The target was an HPt domain-containing protein from Methylobacteriaceae, of which the sequence here may represent a single domain. The site was a mostly helical surface, with nonpolar side chains interspersed among serines and charged residues.

Target sequence: MNELAAAEPGFTPSAVFDADALTELEGLFGRPRLMDLLGVLDREIVLRLDPPADESAQLARDAHVLVSSSGALAFGDLSSACSALEQACLRGGDIAAQLGTAVHAARHARLAIATLRGV

Starting nanobody (VHH): QLQLVESGGGLVQAGGSMRLSCAASGSISNSWMGWHRQAPGKQRELVAAIAGSIIYYDDSVKGRFTISRDNTKNTVYLQMNSLKVEDTAVYYCARAVLTGGRLTAYWGQGTQVTVSS

Predicted starting complex, target first:
Amino acid sequence: MNELAAAEPGFTPSAVFDADALTELEGLFGRPRLMDLLGVLDREIVLRLDPPADESAQLARDAHVLVSSSGALAFGDLSSACSALEQACLRGGDIAAQLGTAVHAARHARLAIATLRGV
Amino acid sequence: QLQLVESGGGLVQAGGSMRLSCAASGSISNSWMGWHRQAPGKQRELVAAIAGSIIYYDDSVKGRFTISRDNTKNTVYLQMNSLKVEDTAVYYCARAVLTGGRLTAYWGQGTQVTVSS
């Protein structure tokens, strides 16, 4: 039984990853290598967001890397959250709020990666 | 319309080195950039690809080839060292973009690399 955050009215969770896109990437790289690339993304998430940098300039650079790395592997929620975090750092926005969103997306991405890789 | 123009191919002796370049007419941020090759009578195969901090190499070239990019010049490079006769092929630059769950590929015209023994 999948669901259950489903108990909250009006909540529609965003997709953590795009399964069709991952299937296309698997066709391009082969499954073993795609699993390795997902492992690289998992390690990049830890390096850059667990814990996040204290300085906003470094946090912006870390978020910038994750926008592209996560987007390239079809982890759209993390990519979008990191884009918003980067913008908050660069333009003086609400860094704490955007960091919270990015850490949340990162936790879901890491859980999904663990499931996809069978670990 | 994004255009990709490869350069740097030519003739080289086995054991030698060569650097390919691929100039894009627009931004290559937030996409896969890659090199494919096609030897005579064979299917085109992916050689290397890069997106963000994620890099792929085919096993036949790992340790010998290095892909890199310069987003400010919208250019991707393939440094090929320790070249072997079996690396002889037409090398194509490609940009692949995920849109709606699908990869859409844009191809250059190709550049010939010939490795002589």
């Amino acid at each position: 039984m999948n669901e259950l955050a489903a108990a909250e009215p009006g909540f529609t969770p965003s997709a953590v990853f795009d399964a069709d896109a991952l299937t296309e990437l698997e066709g391009l790289f082969g499954r073993p290598r795609l699993m390795d690339l997902l492992g690289v993304l998992d390690r990049e998430i830890v390096l850059r967001l667990d814990p996040p940098a204290d300085e906003s300039a470094q946090l912006a650079r870390d978020a910038h890397v994750l926008v592209s790395s996560s987007g390239a592997l079809a982890f759209g929620d993390l990519s979008s959250a990191c884009s918003a975090l980067e913008q908050a750092c660069l333009r003086g926005g609400d860094i704490a709020a955007q960091l919270g969103t990015a850490v949340h997306a990162a936790r879901h991405a890491r859980l999904a990666i663990a499931t996809l890789r069978g670990v | 319309q994004l255009q990709l123009v490869e350069s740097g191919g030519g003739l080289v002796q086995a054991g030698g080195s060569m650097r390919l370049s691929c100039a894009a007419s627009g931004s290559i941020s937030n996409s896969w950039m890659g090199w494919h090759r096609q030897a005579p009578g064979k299917q085109r195969e992916l050689v290397a690809a890069i997106a963000g901090s994620i890099i792929y190499y085919d096993d036949s070239v790992k340790g010998r080839f290095t892909i890199s990019r310069d987003n400010t010049k919208n250019t991707v490079y393939l440094q090929m060292n320790s070249l072997k006769v079996e690396d002889t092929a037409v090398y194509y630059c490609a940009r692949a973009v995920l849109t709606g769950g699908r990869l859409t590929a844009y191809w250059g015209q190709g550049t010939q690399v010939t490795v002589s023994s």

Residues are numbered sequentially along each chain, not by an antibody scheme. All structures and binding effects were computed, and none was tested experimentally.

In the starting model, the binder's W32 in CDR1 lay against target L25, F29 and A72, while I54 in CDR2 met target L37, V40, S69 and L73. CDR3 contributed L98, G101 and L103, and the framework added L46 and D59. Each step mutated the running best, initially this design.

Incorporating L98I/G101L in CDR3 was predicted to reduce affinity sharply. L98 had rested on target A21 and A74, and the G101 backbone had hydrogen-bonded to that of target A21. The variant could not be placed reliably, so its contacts offered no explanation, and the pair was dropped.

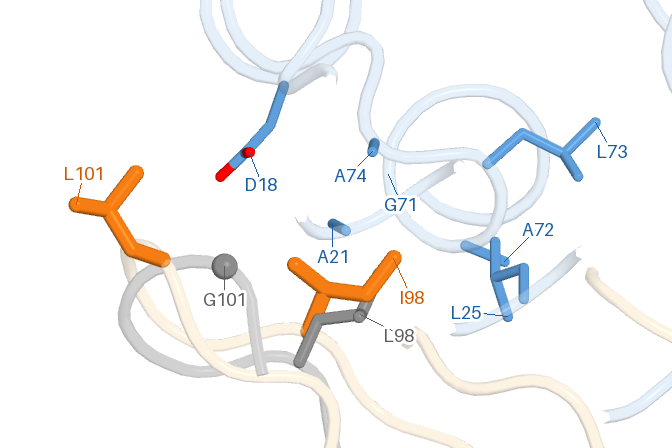
L98I/G101L near target A21, L25 and A74, with old side chains in gray, new ones in orange and target residues in blue. Each close-up shows one of several predicted models, with close polar atoms joined by dashes; the text follows the consensus of the predictions, so the two can differ.

G101R was assessed next, and the binder underperformed the running best in the prediction. Arginine reached target D18 and formed a salt bridge with target D20, but the backbone bond to A21 disappeared. The charge pair may not have repaid the loss of glycine's small size and backbone freedom. G101 stayed.

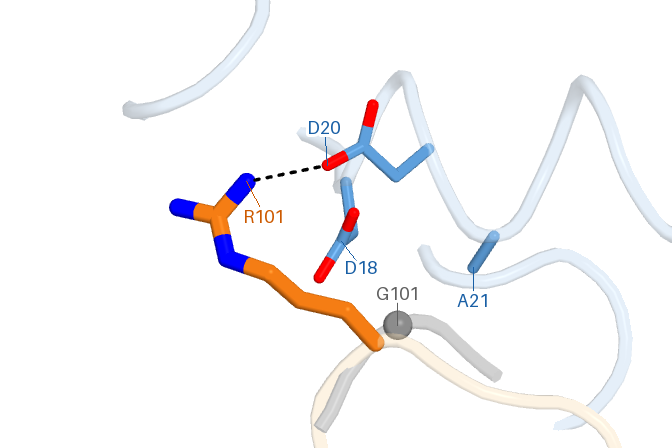
G101R beside target D18, D20 and A21.

Under Y56F in CDR2, predicted binding was better, and the mutation was carried forward. Either ring lay against target F29 and R33, while binder I54 gained contact with target L41. Removing the hydroxyl preserved the aromatic packing, though the ring's unchanged partners did not explain the gain.

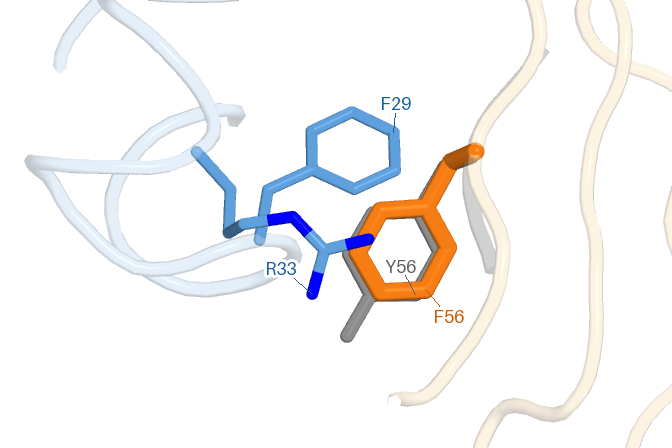
Y56F beside target F29 and R33.

N30D/F56H, compared with the running best, produced looser modelled binding and was discarded. In CDR1, aspartate lost the hydrogen bond from N30 to target S68. H56 kept the ring's partners and hydrogen-bonded to target R33, but the binder's Y57 backbone lost its own bond to R33, and binder K62 brought a like charge close to that arginine. Either mutation could have been responsible.

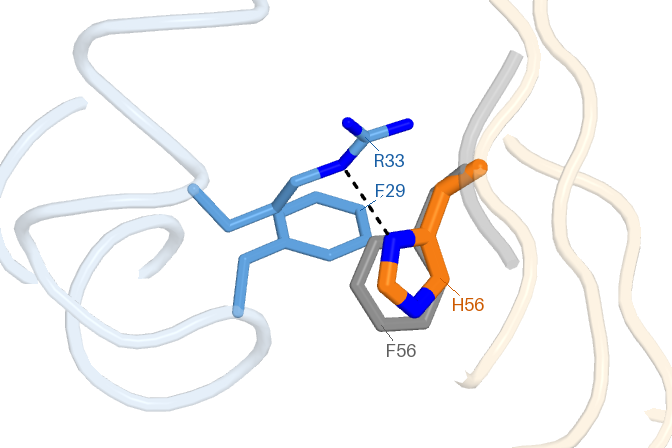
F56H with target F29 and R33.

When S53R/G101A was introduced, the predicted complex was far weaker, with no dependable binding arrangement. S53 in CDR2 had hydrogen-bonded to target E44 and S69, while G101 by now only grazed the target around A21. Arginine may have been too long for the serine's space despite the nearby acid, but its effect was not isolated. Neither mutation was kept.

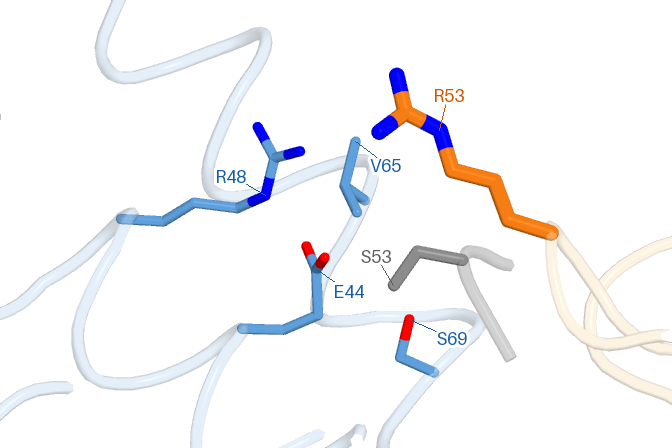
S53R among target E44, R48, V65 and S69.

Incorporating W32Q/G101H greatly reduced computed affinity, leaving the running best unchanged. W32 had supplied a broad nonpolar face and a hydrogen bond to the backbone of target A72. Glutamine probably could not replace that face, although the glycine changed too and the variant's placement was too uncertain to interpret.

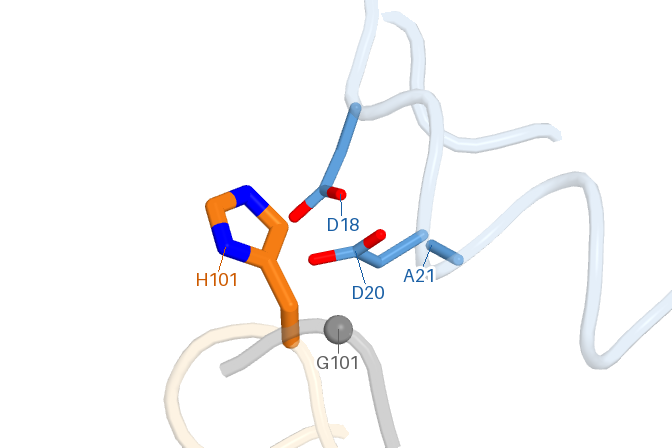
G101H near target D18, D20 and A21, with the variant laid onto the earlier design's pose.

With G52Q/G101Y, the binder was predicted to fall far short of the running best, and the pair was set aside. G52 in CDR2 had skimmed target V65, S68 and S69. No trustworthy complex emerged; bulky replacements for the glycines may have crowded the interface or altered the loops.

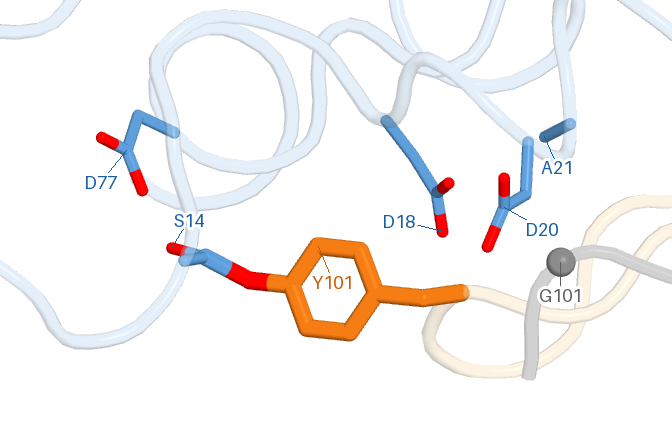
G101Y near target D18, D20, A21 and D77.

Under W32R/F56Y, modelled binding was much worse, and the rejected variant had no reliable position on the target. Tyrosine at 56 had met target F29 and R33 in the starting complex, so suspicion fell mainly on W32R, which would put a charge against nonpolar target L25, F29 and A72.

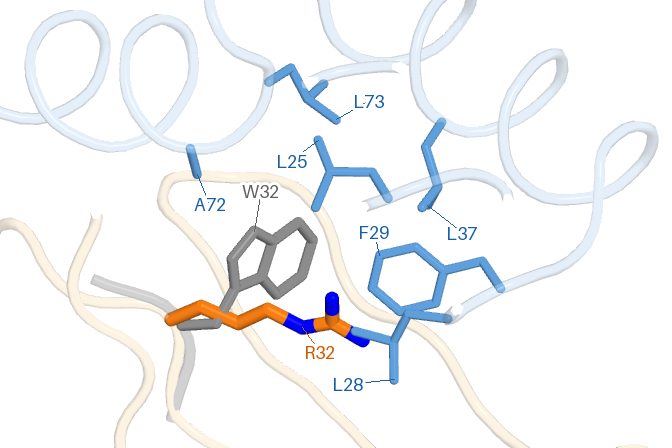
W32R near target L25, F29 and A72, with the variant superimposed on the earlier design's pose.

S53A/T99S produced tighter predicted binding and became the running best. Alanine gave up the serine's side-chain hydrogen bonds but still touched target E44 and kept the backbone bond to target S69, suggesting that the hydroxyl was dispensable. Position 99 in CDR3 made no lasting target contact before or after. The contacts did not reveal which mutation helped.

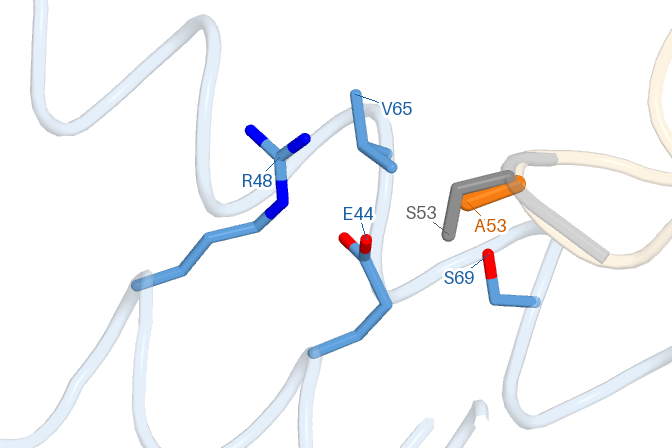
S53A among target E44, R48, V65 and S69.

When G101I/L103H was introduced, the complex was computed to be much weaker, and both mutations were dropped. I101 reached target E24 and L25, but H103 only brushed target L28, losing the leucine's packing against L25 and L28 and its backbone bond to E24. Binder L98 also traded target A21 and L25 for G71, suggesting a wider disturbance of CDR3.

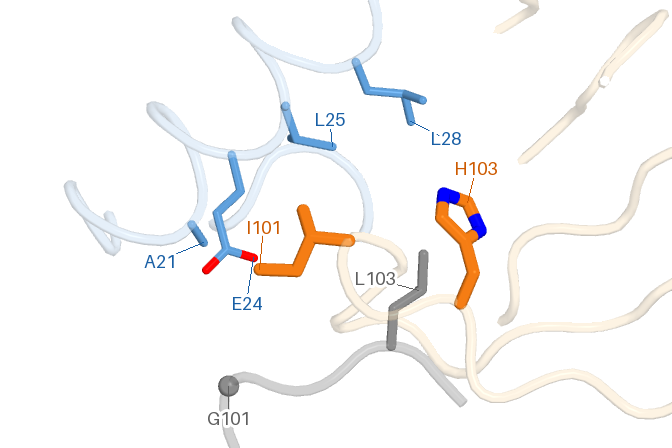
G101I/L103H near target E24, L25 and L28, with the old binder laid onto the new pose.

Incorporating D58T/R102Q left expected affinity about the same, and the pair was not adopted. Position 58 in CDR2 remained at the fringe of target R33. In CDR3, glutamine lost the salt bridge from R102 to target E24, while binder L103 gained packing against E24. The bridge apparently mattered little, or its loss was offset.

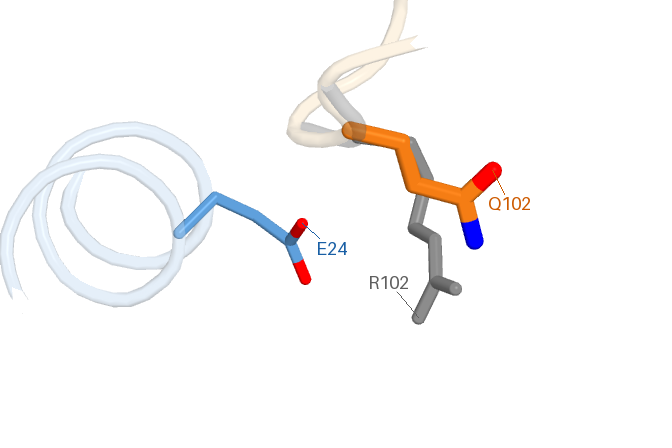
R102Q beside target E24.

The reversion F56Y was assessed alone, and the modelled binder performed like the running best, which retained F56. Both rings again met target F29 and R33. The earlier advantage of phenylalanine therefore seemed to depend on the surrounding design.

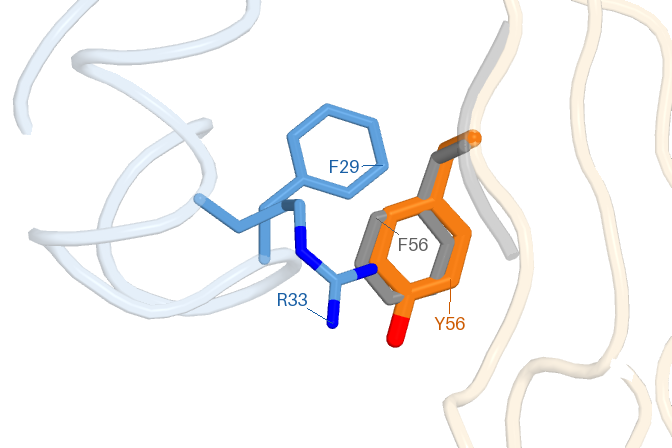
F56Y beside target F29 and R33.

Under W32I/D58W, predicted binding was far worse, and neither mutation was retained. Isoleucine still touched target F29 and A72 but lost L25 and the bond to the A72 backbone. W58 settled against target R33, and binder F56 and L103 gained contacts, yet binder N30, L46 and I54 lost their holds on target S68, L28 and L37, respectively. This was consistent with W32 helping to seat the binder, though D58W may have contributed.

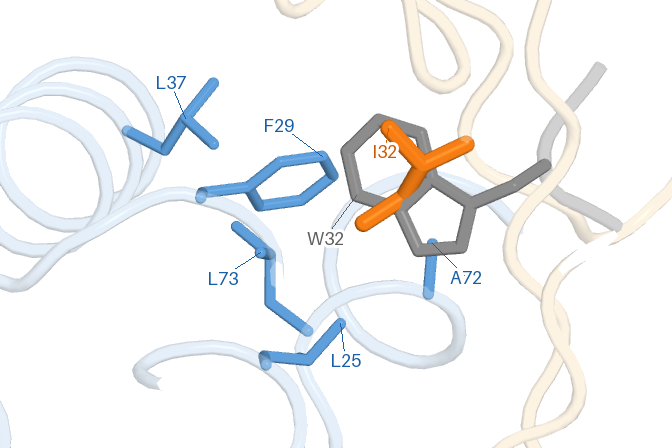
W32I among target L25, F29, L37 and A72.

S29E/A105Y, compared with the running best, gave tighter computed binding, and both mutations were carried forward. Neither original residue had engaged the target steadily. E29 in CDR1 now hydrogen-bonded to target H64, Y105 in CDR3 lightly touched target L28, and binder L103 added packing against target E24. Extending the edges of the interface plausibly helped, but the credit could not be divided.

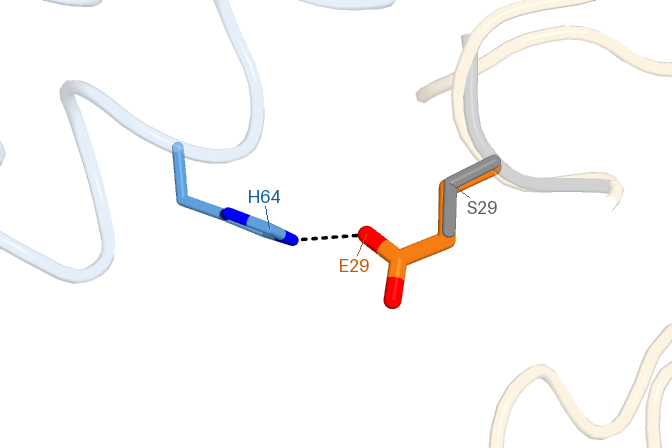
S29E beside target H64.

When F56D/L103V was introduced, the modelled complex was far weaker, and the pair was rejected. D56 kept the ring's partners, added target L37 and formed a salt bridge with target R33. The shorter V103 held target E24, with a backbone bond, but no longer reached L25 or L28. The new polar interactions seemingly could not replace the lost hydrophobic surface.

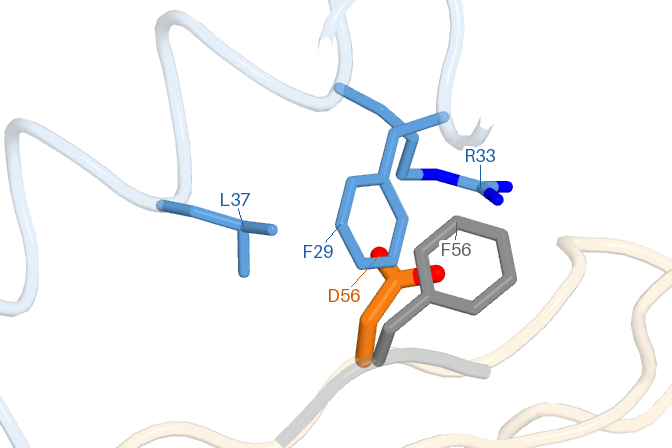
F56D with target F29, R33 and L37.

Incorporating L98N/Y105N cut predicted affinity steeply, so the running best stood. L98 had covered target A21 and L25, whereas asparagine scarcely reached A21. N105 made no lasting contact, and binder L103 lost target L28. Small polar side chains probably suited this nonpolar stretch poorly.

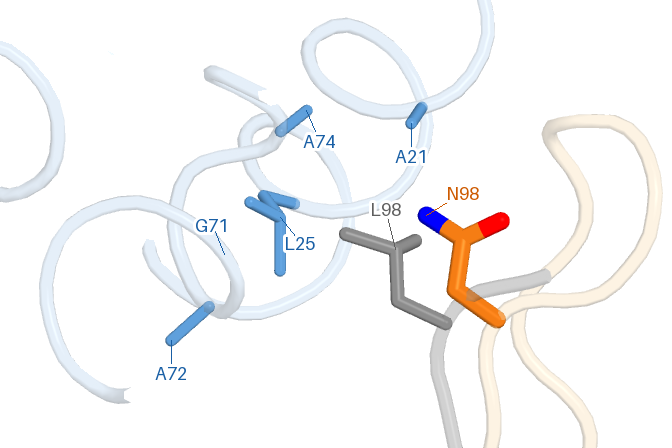
L98N near target A21, L25 and A74.

F56Y/L98I was assessed, and the binder roughly matched the running best in the prediction without replacing it. Y56 kept target F29 and R33. At position 98, contact moved from target A21 and L25 to A72 and A74, while binder L103 lost target L28. One set of nonpolar contacts may have substituted for another.

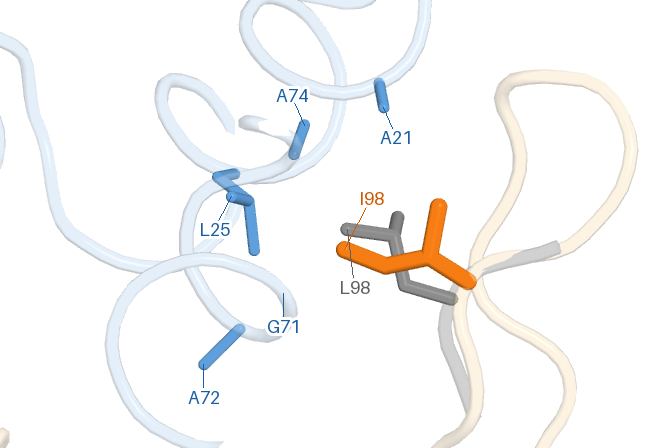
L98I among target A21, L25, A72 and A74.

Under A53T/G101F, computed binding was worse, and the pair was not kept. Threonine preserved the alanine's interactions and added contact with target V65 and a side-chain bond to target S69, while F101 lay against target D20 and A21. These gains did not explain the decline, although it matched every other variant that replaced G101.

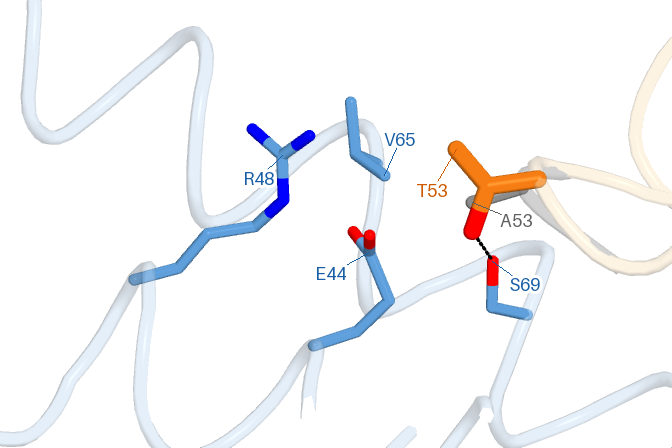
A53T among target E44, R48, V65 and S69.

The best design overall carried S29E/S53A/Y56F/T99S/A105Y. It was predicted to bind far better than the starting nanobody, with a confidently modelled interface.

Final sequence: QLQLVESGGGLVQAGGSMRLSCAASGSIENSWMGWHRQAPGKQRELVAAIAGAIIFYDDSVKGRFTISRDNTKNTVYLQMNSLKVEDTAVYYCARAVLSGGRLTYYWGQGTQVTVSS

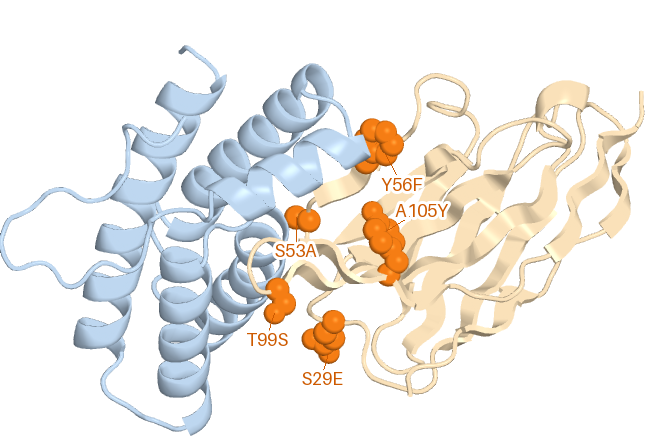
The whole final complex, with the target in pale blue, the binder in pale orange and side chains that differ from the start as orange spheres.

The predictions favored a binder with a hydrophobic center: tryptophan at 32 against target L25, F29 and A72, phenylalanine or tyrosine at 56 against target F29 and R33, leucine or isoleucine at 98, and leucine at 103 across target E24, L25 and L28. Binder L46 and I54 completed this surface, and the Y57 backbone and D59 held target R33, though none of these was varied. Around the center, the favored design had E29 and N30 bonding to target H64 and S68, a small residue at 53 with its backbone bonded to target S69, and Y105 near target L28.

The predictions argued against shrinking or adding charge to the central side chains, and against trading their packing for polar bonds. They also favored keeping glycine at 101: every variant that replaced it fared worse, even when it added contacts, although only arginine was tested alone.